# Fitting a nanobody to a bacterial tRNA-binding protein

The starting design is a 118-residue nanobody that rests all three of its binding loops, CDR1 to CDR3, against a bacterial tRNA-binding protein. Every structure and binding outcome here is predicted, not measured.

Target: MTDAVQAEAKPLAEYDDFAKLDIRVGRVVEVQPFPRARNPSYKVAVDLGDLGIRWSSAQITSYAPEDLVGTSVVCICNFAPRNIAGFQSQVLILGARNMEGEVIVLSPRSDVPKGSAVF

Starting design: QVQLQESGGGLVQAGGSLRLSCAASAAIFGIFNMGWYRQAPGKERAAAAAAISGNTTYAADSVKGRFTISRDNAKNTVYLQMNSLKPEDTAVYYCAATLPLDPDFEYWGQGTQVTVSS

A model of the two together, with the target as the first chain:
Amino acid sequence: MTDAVQAEAKPLAEYDDFAKLDIRVGRVVEVQPFPRARNPSYKVAVDLGDLGIRWSSAQITSYAPEDLVGTSVVCICNFAPRNIAGFQSQVLILGARNMEGEVIVLSPRSDVPKGSAVF
Amino acid sequence: QVQLQESGGGLVQAGGSLRLSCAASAAIFGIFNMGWYRQAPGKERAAAAAAISGNTTYAADSVKGRFTISRDNAKNTVYLQMNSLKPEDTAVYYCAATLPLDPDFEYWGQGTQVTVSS
């Protein structure tokens, strides 16, 4: 067991900085291996309701795929797609580290419709 | 300034050991996944040797049982213990840090030379 290292506080921001981000709850519908990624990774398909299915590359192989499929995740949806080893990663899944340092994806505490805006 | 600093490389006889260190800034260390990559002479790209995410480690098949990656959170440092070194392990070793949920955000150290003589 190791102590978690915390990031330093960022400077003050404005509400408009937050309001620029299109943040939504999505439902994981598919998890695929990503062997061409430099680090152990999945390709994750997220159903974002009216936005459709969007894909993300994520280093979350500590999860078994069946523990991800059917669960809700929180995503930033309006960054430009990123090319990762030839794969177009369209959304950024949000997470934090637990006490063991593992990446834990964020999810609503209760069920919400897929595509719901985060505020 | 980007703050990944490798140390501990050098010349060693086959069968010997070295320990590489990678000191990282607090902003990188606590959030990013960390790893060691190596580029052998004549190779176009560095290949993964070992990586650590939280408490989980992995090592490439070619170094399993010989290389161990570890970390010291109090010092913001990742170590690569290299035992039973072979001439094939000769390479420039790079420390690298990647964001787990956005791999485009990665940093690389300058590299440290490891040379294993017969």

Numbering runs sequentially along each chain, without an antibody scheme. In CDR1, the backbone of Gly30, Ile31 and Phe32 hydrogen-bonds to target Arg97. In CDR2, Asn55 holds the backbone of target Glu100. CDR3 pairs the backbone of Pro100 with that of target Gln59, lays Leu101 on a hydrophobic patch, and forms salt bridges with target Arg38 and Arg82.

Each candidate is made from the best design so far, called the baseline, and compared with it.

## Around CDR1 and CDR2

The first candidate changes Ala27 to Asn and Thr56 to Arg. Ala27 has no stable contact, and Thr56 only grazes target Glu102. Binding-wise, the variant is predicted to be improved, and it becomes the baseline. Asn27 hydrogen-bonds to the backbone of target Gln6, Arg56 forms a salt bridge with Glu102, and binder Ser53 gains a hydrogen bond to target Arg97. The added polar contacts plausibly help, though neither change can be credited alone.

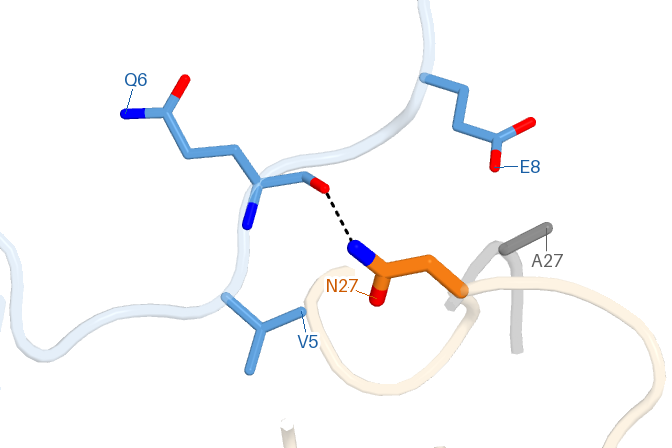
Ala27 to Asn, with the old side chain gray, the new one orange, and target Val5, Gln6 and Glu8 blue. These views use one predicted model apiece and draw its polar contacts as dashes; the discussion ignores those that don't recur across predictions.

Next comes Tyr58 to Trp. The tyrosine lies against target Pro40 in the starting design but has no consistent partner in this baseline. With Trp58, the modelled association seems to hold, and the baseline stays. The larger ring finds no lasting contact either, which may be why it adds nothing. Binder Asn27 loses its hydrogen bond at no evident cost.

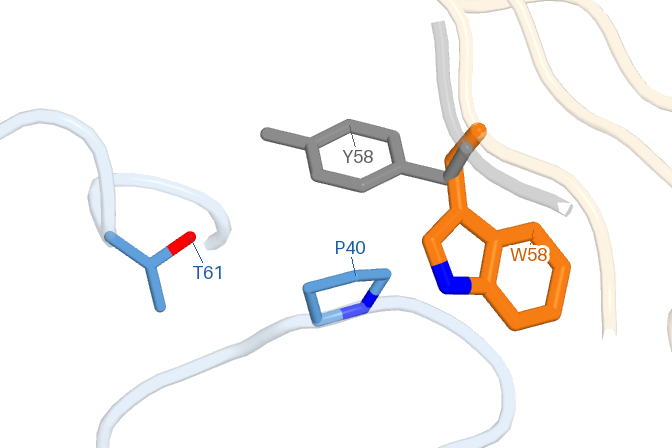
Tyr58 to Trp, beside target Pro40 and Thr61.

Phe32 to Val arrives with Gly54 to Pro. Phe32 bonds to target Arg97 through its backbone, while Gly54 brushes target Arg97, Glu100 and Gly101. All told, this variant is predicted to bind more weakly, and it is dropped. Val32 keeps the backbone bond and Pro54 leans on Arg97, but binder Asn27, Ser53 and Asn55 each lose a hydrogen bond. Proline may bend CDR2 out of shape, although the valine could share the blame.

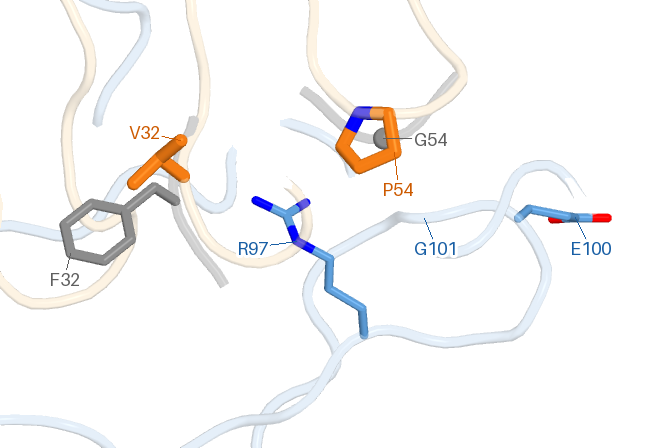
Gly54 to Pro and Phe32 to Val, with target Arg97, Glu100 and Gly101.

## CDR3 and the target's N-terminal stretch

Asp102 to Ala replaces a CDR3 residue that touches target Leu92 and forms a salt bridge with target Arg82. The change increases the binder's predicted affinity and is carried forward. Ala102 still touches Leu92, and binder Asp104 takes over the salt bridge. Binder Tyr37 also settles against target Asn39, while binder Asn27 loses its hydrogen bond. Perhaps one acid serves Arg82 better than two neighbors that repel each other.

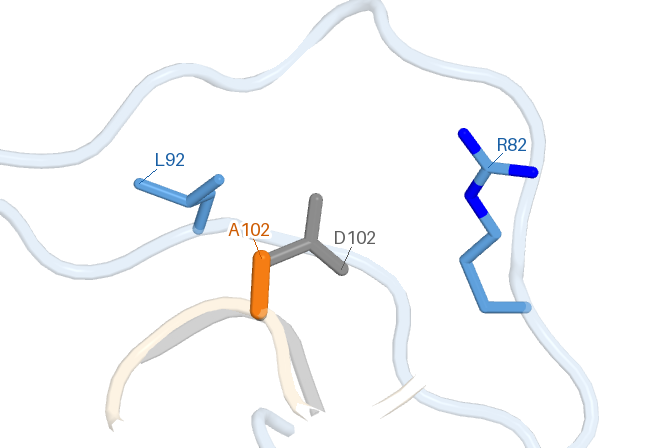
Asp102 to Ala, next to target Arg82 and Leu92.

Pro100 to Ala alters the residue that pairs backbones with target Gln59 and rests on target Val103. Computed binding strength seems lower than for the baseline, so proline stays. Alanine preserves the pairing but loses Val103, and binder Ile31 gives up its backbone bond to target Arg97. The ring probably supplies both packing and stiffness.

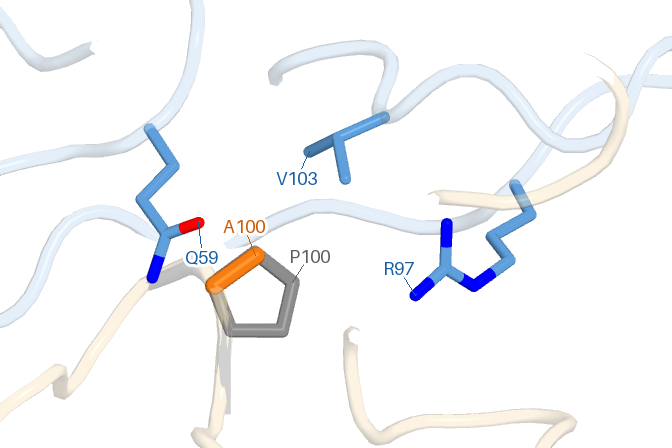
Pro100 to Ala, with target Gln59, Arg97 and Val103.

In CDR1, Asn27 to Leu replaces a side chain that now only skims target Gln6. Compared with the baseline, it produces looser predicted binding and is set aside. Leucine hardly reaches target Ala7, and binder Ser53 loses its bond to target Arg97. Such faint local contacts do not readily explain the decline.

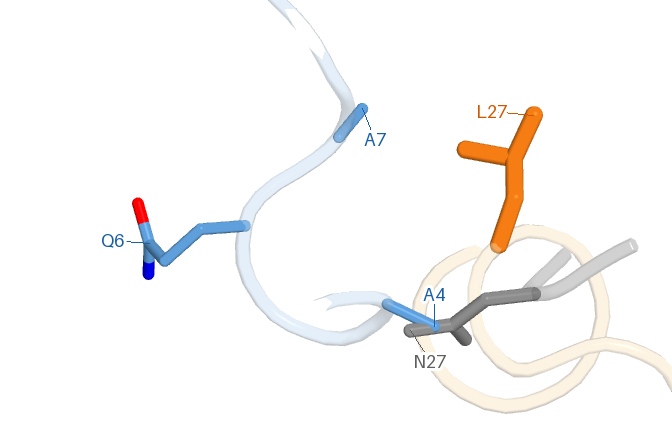
Asn27 to Leu, near target Ala4, Gln6 and Ala7.

Leu101 to Ile changes the CDR3 side chain nestled against target Ile93, Leu94, Gly95 and Val103. In binding terms, the variant is predicted to be severely impaired, and leucine stays. No reliable bound arrangement emerges, so there are no new contacts to read. Isoleucine is just as large but branches closer to the backbone, which suggests that this patch selects for shape as well as hydrophobicity.

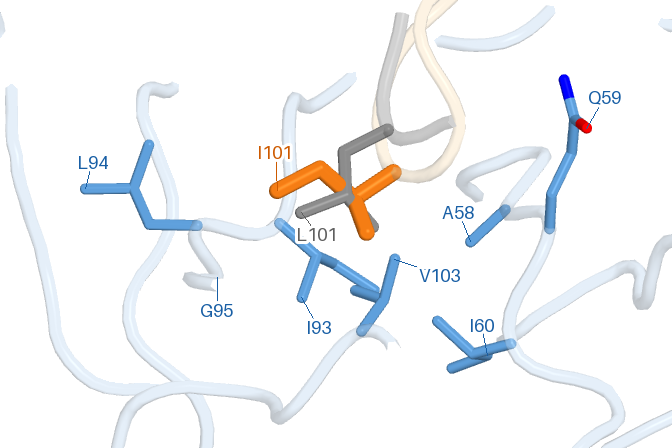
Leu101 to Ile, among target residues including Ile93, Leu94, Gly95 and Val103.

## The CDR2 turn and the middle of CDR3

One candidate combines Gly54 to Asp with Asp104 to Asn. Gly54 sits lightly by target Arg97, Glu100 and Gly101, while Asp104 touches target Ile84 and holds the salt bridge to target Arg82. With both changes, the modelled association seems to deteriorate sharply, and neither is kept. The binder cannot be placed with confidence. Either adding an acid near Glu100 or removing Arg82's charged partner could be responsible.

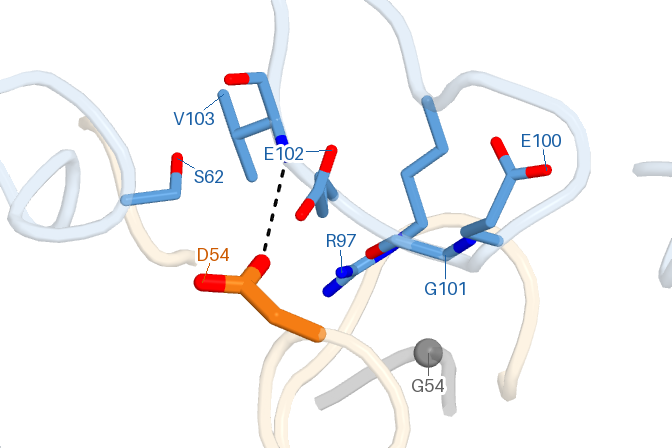
Gly54 to Asp, with target residues including Arg97, Glu100, Gly101 and Glu102.

Gly54 to Asn changes that same lightly engaged glycine alone. Overall, the variant is expected to bind no differently, so glycine remains. Asn54 hydrogen-bonds to the backbone of target Met99 and Glu100, and binder Ile52 and Ser53 find new contacts. However, binder Asn55 loses its bonds to Glu100, and Ser53 lets go of target Arg97. The loop appears to trade one network for another of similar worth.

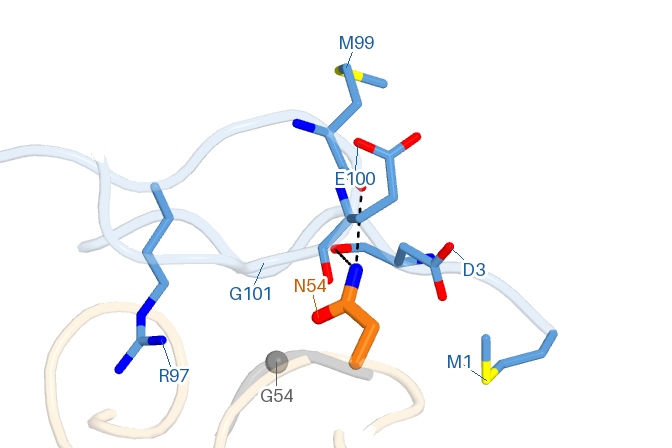
Gly54 to Asn, with target residues including Arg97, Met99, Glu100 and Gly101.

Pro100 to Phe puts an aromatic side chain where proline meets target Gln59 and Val103. This change greatly decreases the binder's computed affinity and is discarded. The prediction settles on no trustworthy complex. Phenylalanine may be too bulky where the two backbones run so close, and it lacks proline's restraint on the loop.

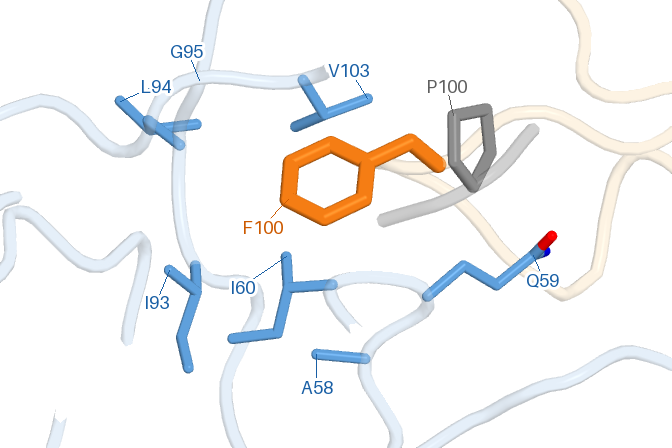
Pro100 to Phe, with target residues including Gln59, Ile60, Leu94 and Val103.

Pro100 to Tyr offers the same target pair, Gln59 and Val103, a ring with a hydroxyl. Predicted binding strength seems far lower than for the baseline, which stands. Again the binder has no dependable placement, and the polar tip apparently does nothing to rescue a large ring here.

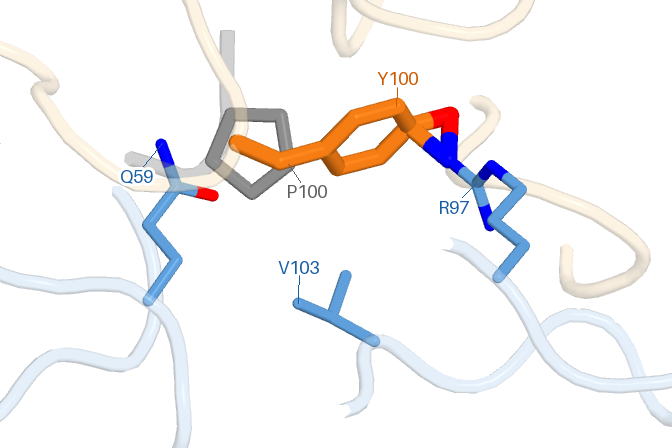
Pro100 to Tyr, beside target Gln59, Arg97 and Val103.

Pro100 to Gly removes the side chain that rests on target Val103 altogether. Set against the baseline, it produces much looser modelled binding and is not kept. No convincing complex forms in the prediction. Bulk cannot explain this loss: with alanine, glycine and both aromatics all falling short, the likely common cause is the loss of proline's compact, rigid ring.

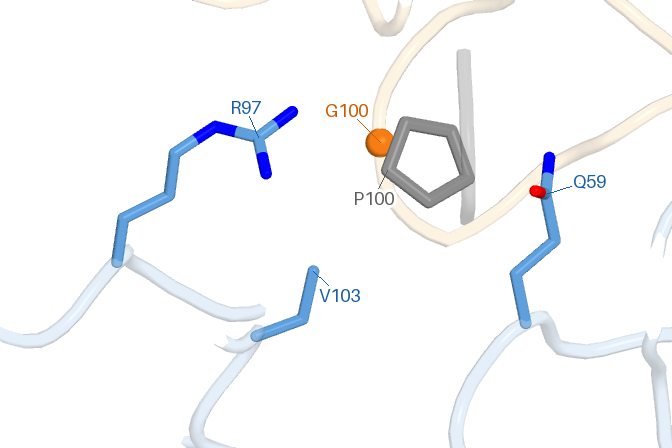
Pro100 to Gly, with target Gln59, Arg97 and Val103.

Asn55 to Ser is paired with Leu101 to Ile. Asn55 grips the backbone of target Glu100, and Leu101 covers target Ile93 to Gly95 and Val103. Binding-wise, the variant is predicted to be badly impaired, and the baseline stays. Its position on the target is uncertain. Ile101 alone gives a similarly large drop, so little can be learned about the serine.

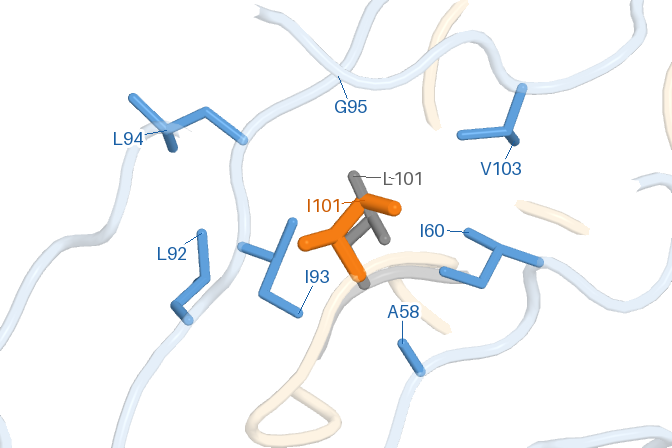
Leu101 to Ile, with target residues including Leu92, Ile93, Leu94 and Val103.

## The surroundings of target Arg97

Phe29 to Arg and Ile31 to Asp put two charges into CDR1. Phe29 grazes target Arg97, while Ile31 bonds to it through the backbone and rests on target Ala7. With this pair, the predicted association seems to deteriorate, and both are dropped. Arg29 only brushes target Ala7 and Glu8, and Asp31 keeps the backbone bond but not the packing. Farther off, binder Phe105 meets target Arg82, while binder Tyr37 and Tyr58 lose packing. Reduced nonpolar contact is a plausible cause.

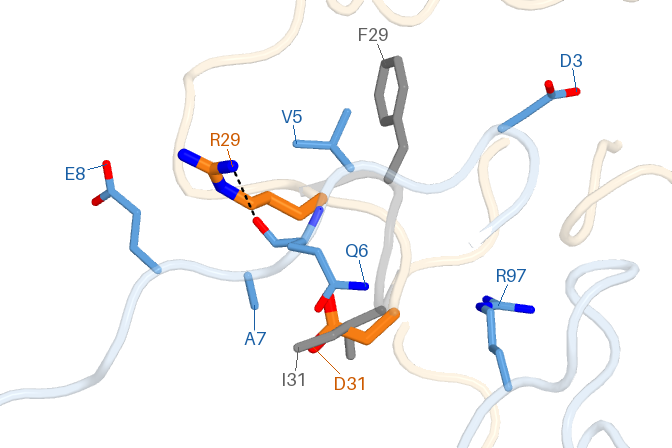
Phe29 to Arg and Ile31 to Asp, with target residues including Ala7, Glu8 and Arg97.

Another candidate changes Ile31 to Gln and Gly54 to Thr, replacing the side chain on target Ala7 and the glycine near target Gly101. All told, it is computed to bind more weakly and is passed over. Gln31 retains only the backbone bond to target Arg97. Thr54 hydrogen-bonds to Arg97 and the Gly101 backbone, but binder Ser53 loses Arg97 and binder Asn55 loses its backbone pairing with target Glu100. The cost could lie in either loop.

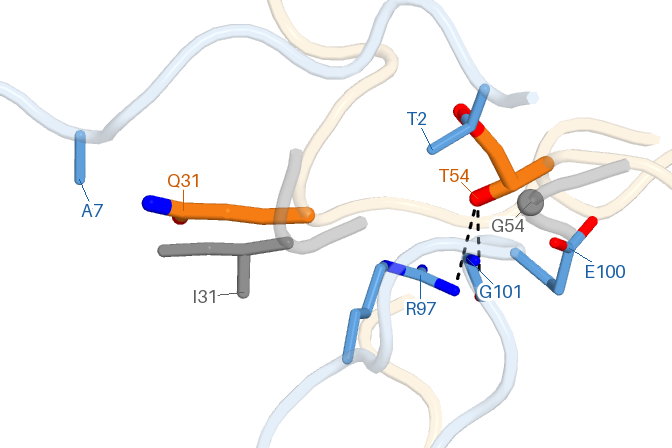
Gly54 to Thr and Ile31 to Gln, with target residues including Ala7, Arg97, Glu100 and Gly101.

## Along target Ser57, Gln59 and Glu100

Pro103 to Arg replaces a CDR3 residue seated on target Ser57 and Ile84. The change decreases the binder's expected affinity and is not adopted. Arg103 lies against target Arg82 instead, and binder Asp104 loses its packing and salt bridge there. Binder Leu99 gains a backbone bond to target Gln59, but a positive charge beside Arg82 probably disrupts more than that repays.

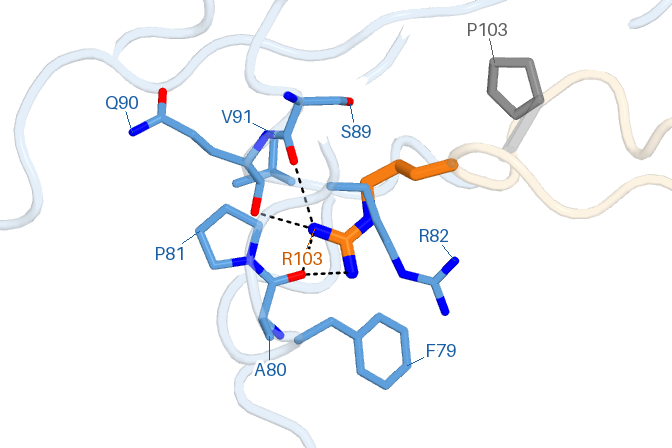
Pro103 to Arg, with the old binder laid onto the new pose, near target residues including Pro81, Arg82 and Gln90.

Asn33 to Trp swaps out a CDR1 side chain that hydrogen-bonds to both target Gln59 and Arg97. Modelled binding strength seems lower than for the baseline, so asparagine stays. Tryptophan bonds to target Asn39 and spreads over target Asn39, Pro40 and Gln59, and CDR3 gains contacts too. The extra surface apparently does not make up for losing the polar link between Gln59 and Arg97.

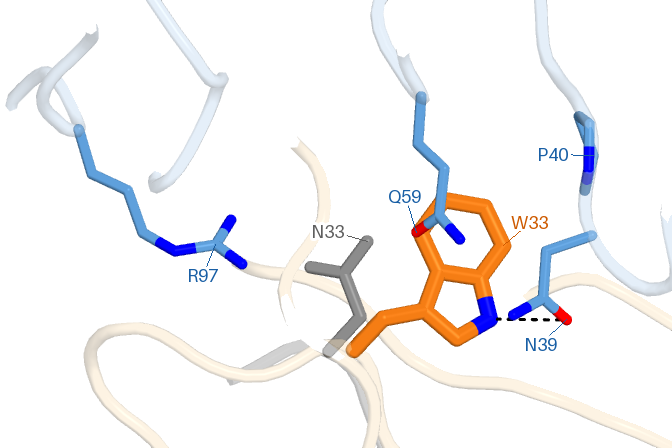
Asn33 to Trp, with target Asn39, Pro40, Gln59 and Arg97.

Asn55 to Gly trims a CDR2 residue that holds target Glu100 with both backbone and side chain. Relative to the baseline, it produces looser predicted binding and is left behind. The backbone pairing survives, but the side chain's hydrogen bond and packing vanish, suggesting that they contribute in their own right.

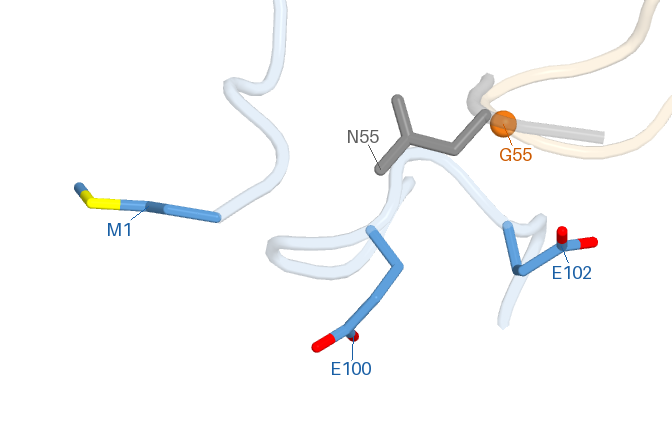
Asn55 to Gly, near target Met1, Glu100 and Glu102.

Pro103 to Asn puts a small amide where proline lies on target Ser57 and Ile84. For binding, the variant is predicted to be greatly improved, and it becomes the baseline. Asn103 keeps both contacts, adds target Ala58, and hydrogen-bonds to target Ser41, Ser57 and Gln59. Binder Ala46 and Phe105 also engage target Arg38, while binder Ala102 leaves target Leu92. An amide can both donate and accept hydrogen bonds, so it likely satisfies polar groups that proline could only cover.

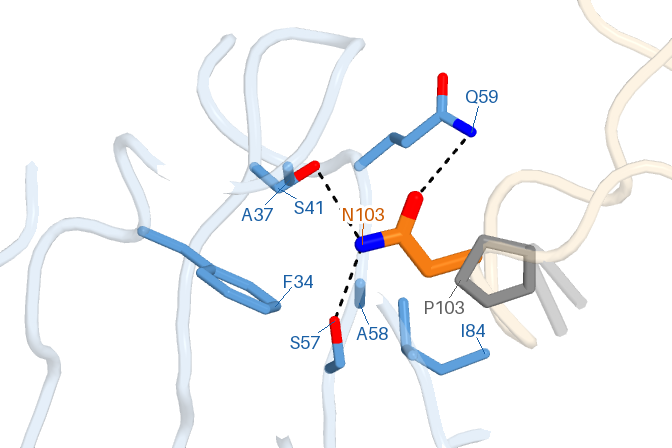
Pro103 to Asn, with target residues including Ser41, Ser57, Ala58, Gln59 and Ile84.

## The whole interface

The best design carries Ala27 to Asn, Thr56 to Arg, Asp102 to Ala and Pro103 to Asn. It is predicted to bind far better than the start, with a confidently modelled interface.

Final design: QVQLQESGGGLVQAGGSLRLSCAASANIFGIFNMGWYRQAPGKERAAAAAAISGNRTYAADSVKGRFTISRDNAKNTVYLQMNSLKPEDTAVYYCAATLPLANDFEYWGQGTQVTVSS

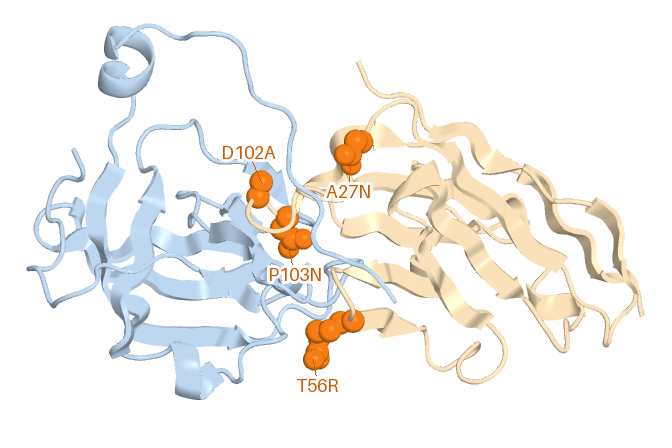
The whole final complex, with the target pale blue, the binder pale orange, and side chains that differ from the start as orange spheres.

Against this target, the predictions favor a precisely shaped CDR3: proline at 100 beside target Gln59, leucine at 101 on the hydrophobic patch, and a short amide at 103 to meet target Ser41, Ser57 and Gln59. They prefer a small, neutral alanine to aspartate at 102, leaving binder Asp104 to pair with target Arg82.

In the other loops, they favor a CDR1 backbone that holds target Arg97, binder Asn33 linking that arginine to target Gln59, and binder Asn55 on the backbone of target Glu100. The binder's Asn27 and Arg56 help when introduced together, although neither keeps its initial polar bond in the final model. A nonpolar side chain at 31 looks useful, but that evidence comes only from paired changes. At 54, glycine suffices and asparagine does about as well.

The predictions disfavor every replacement tried for binder Pro100, along with isoleucine at 101, arginine at 103, tryptophan at 33, glycine at 55 and leucine at 27. On this surface, they favor side chains that fit closely and add hydrogen bonds while leaving the central ones in place.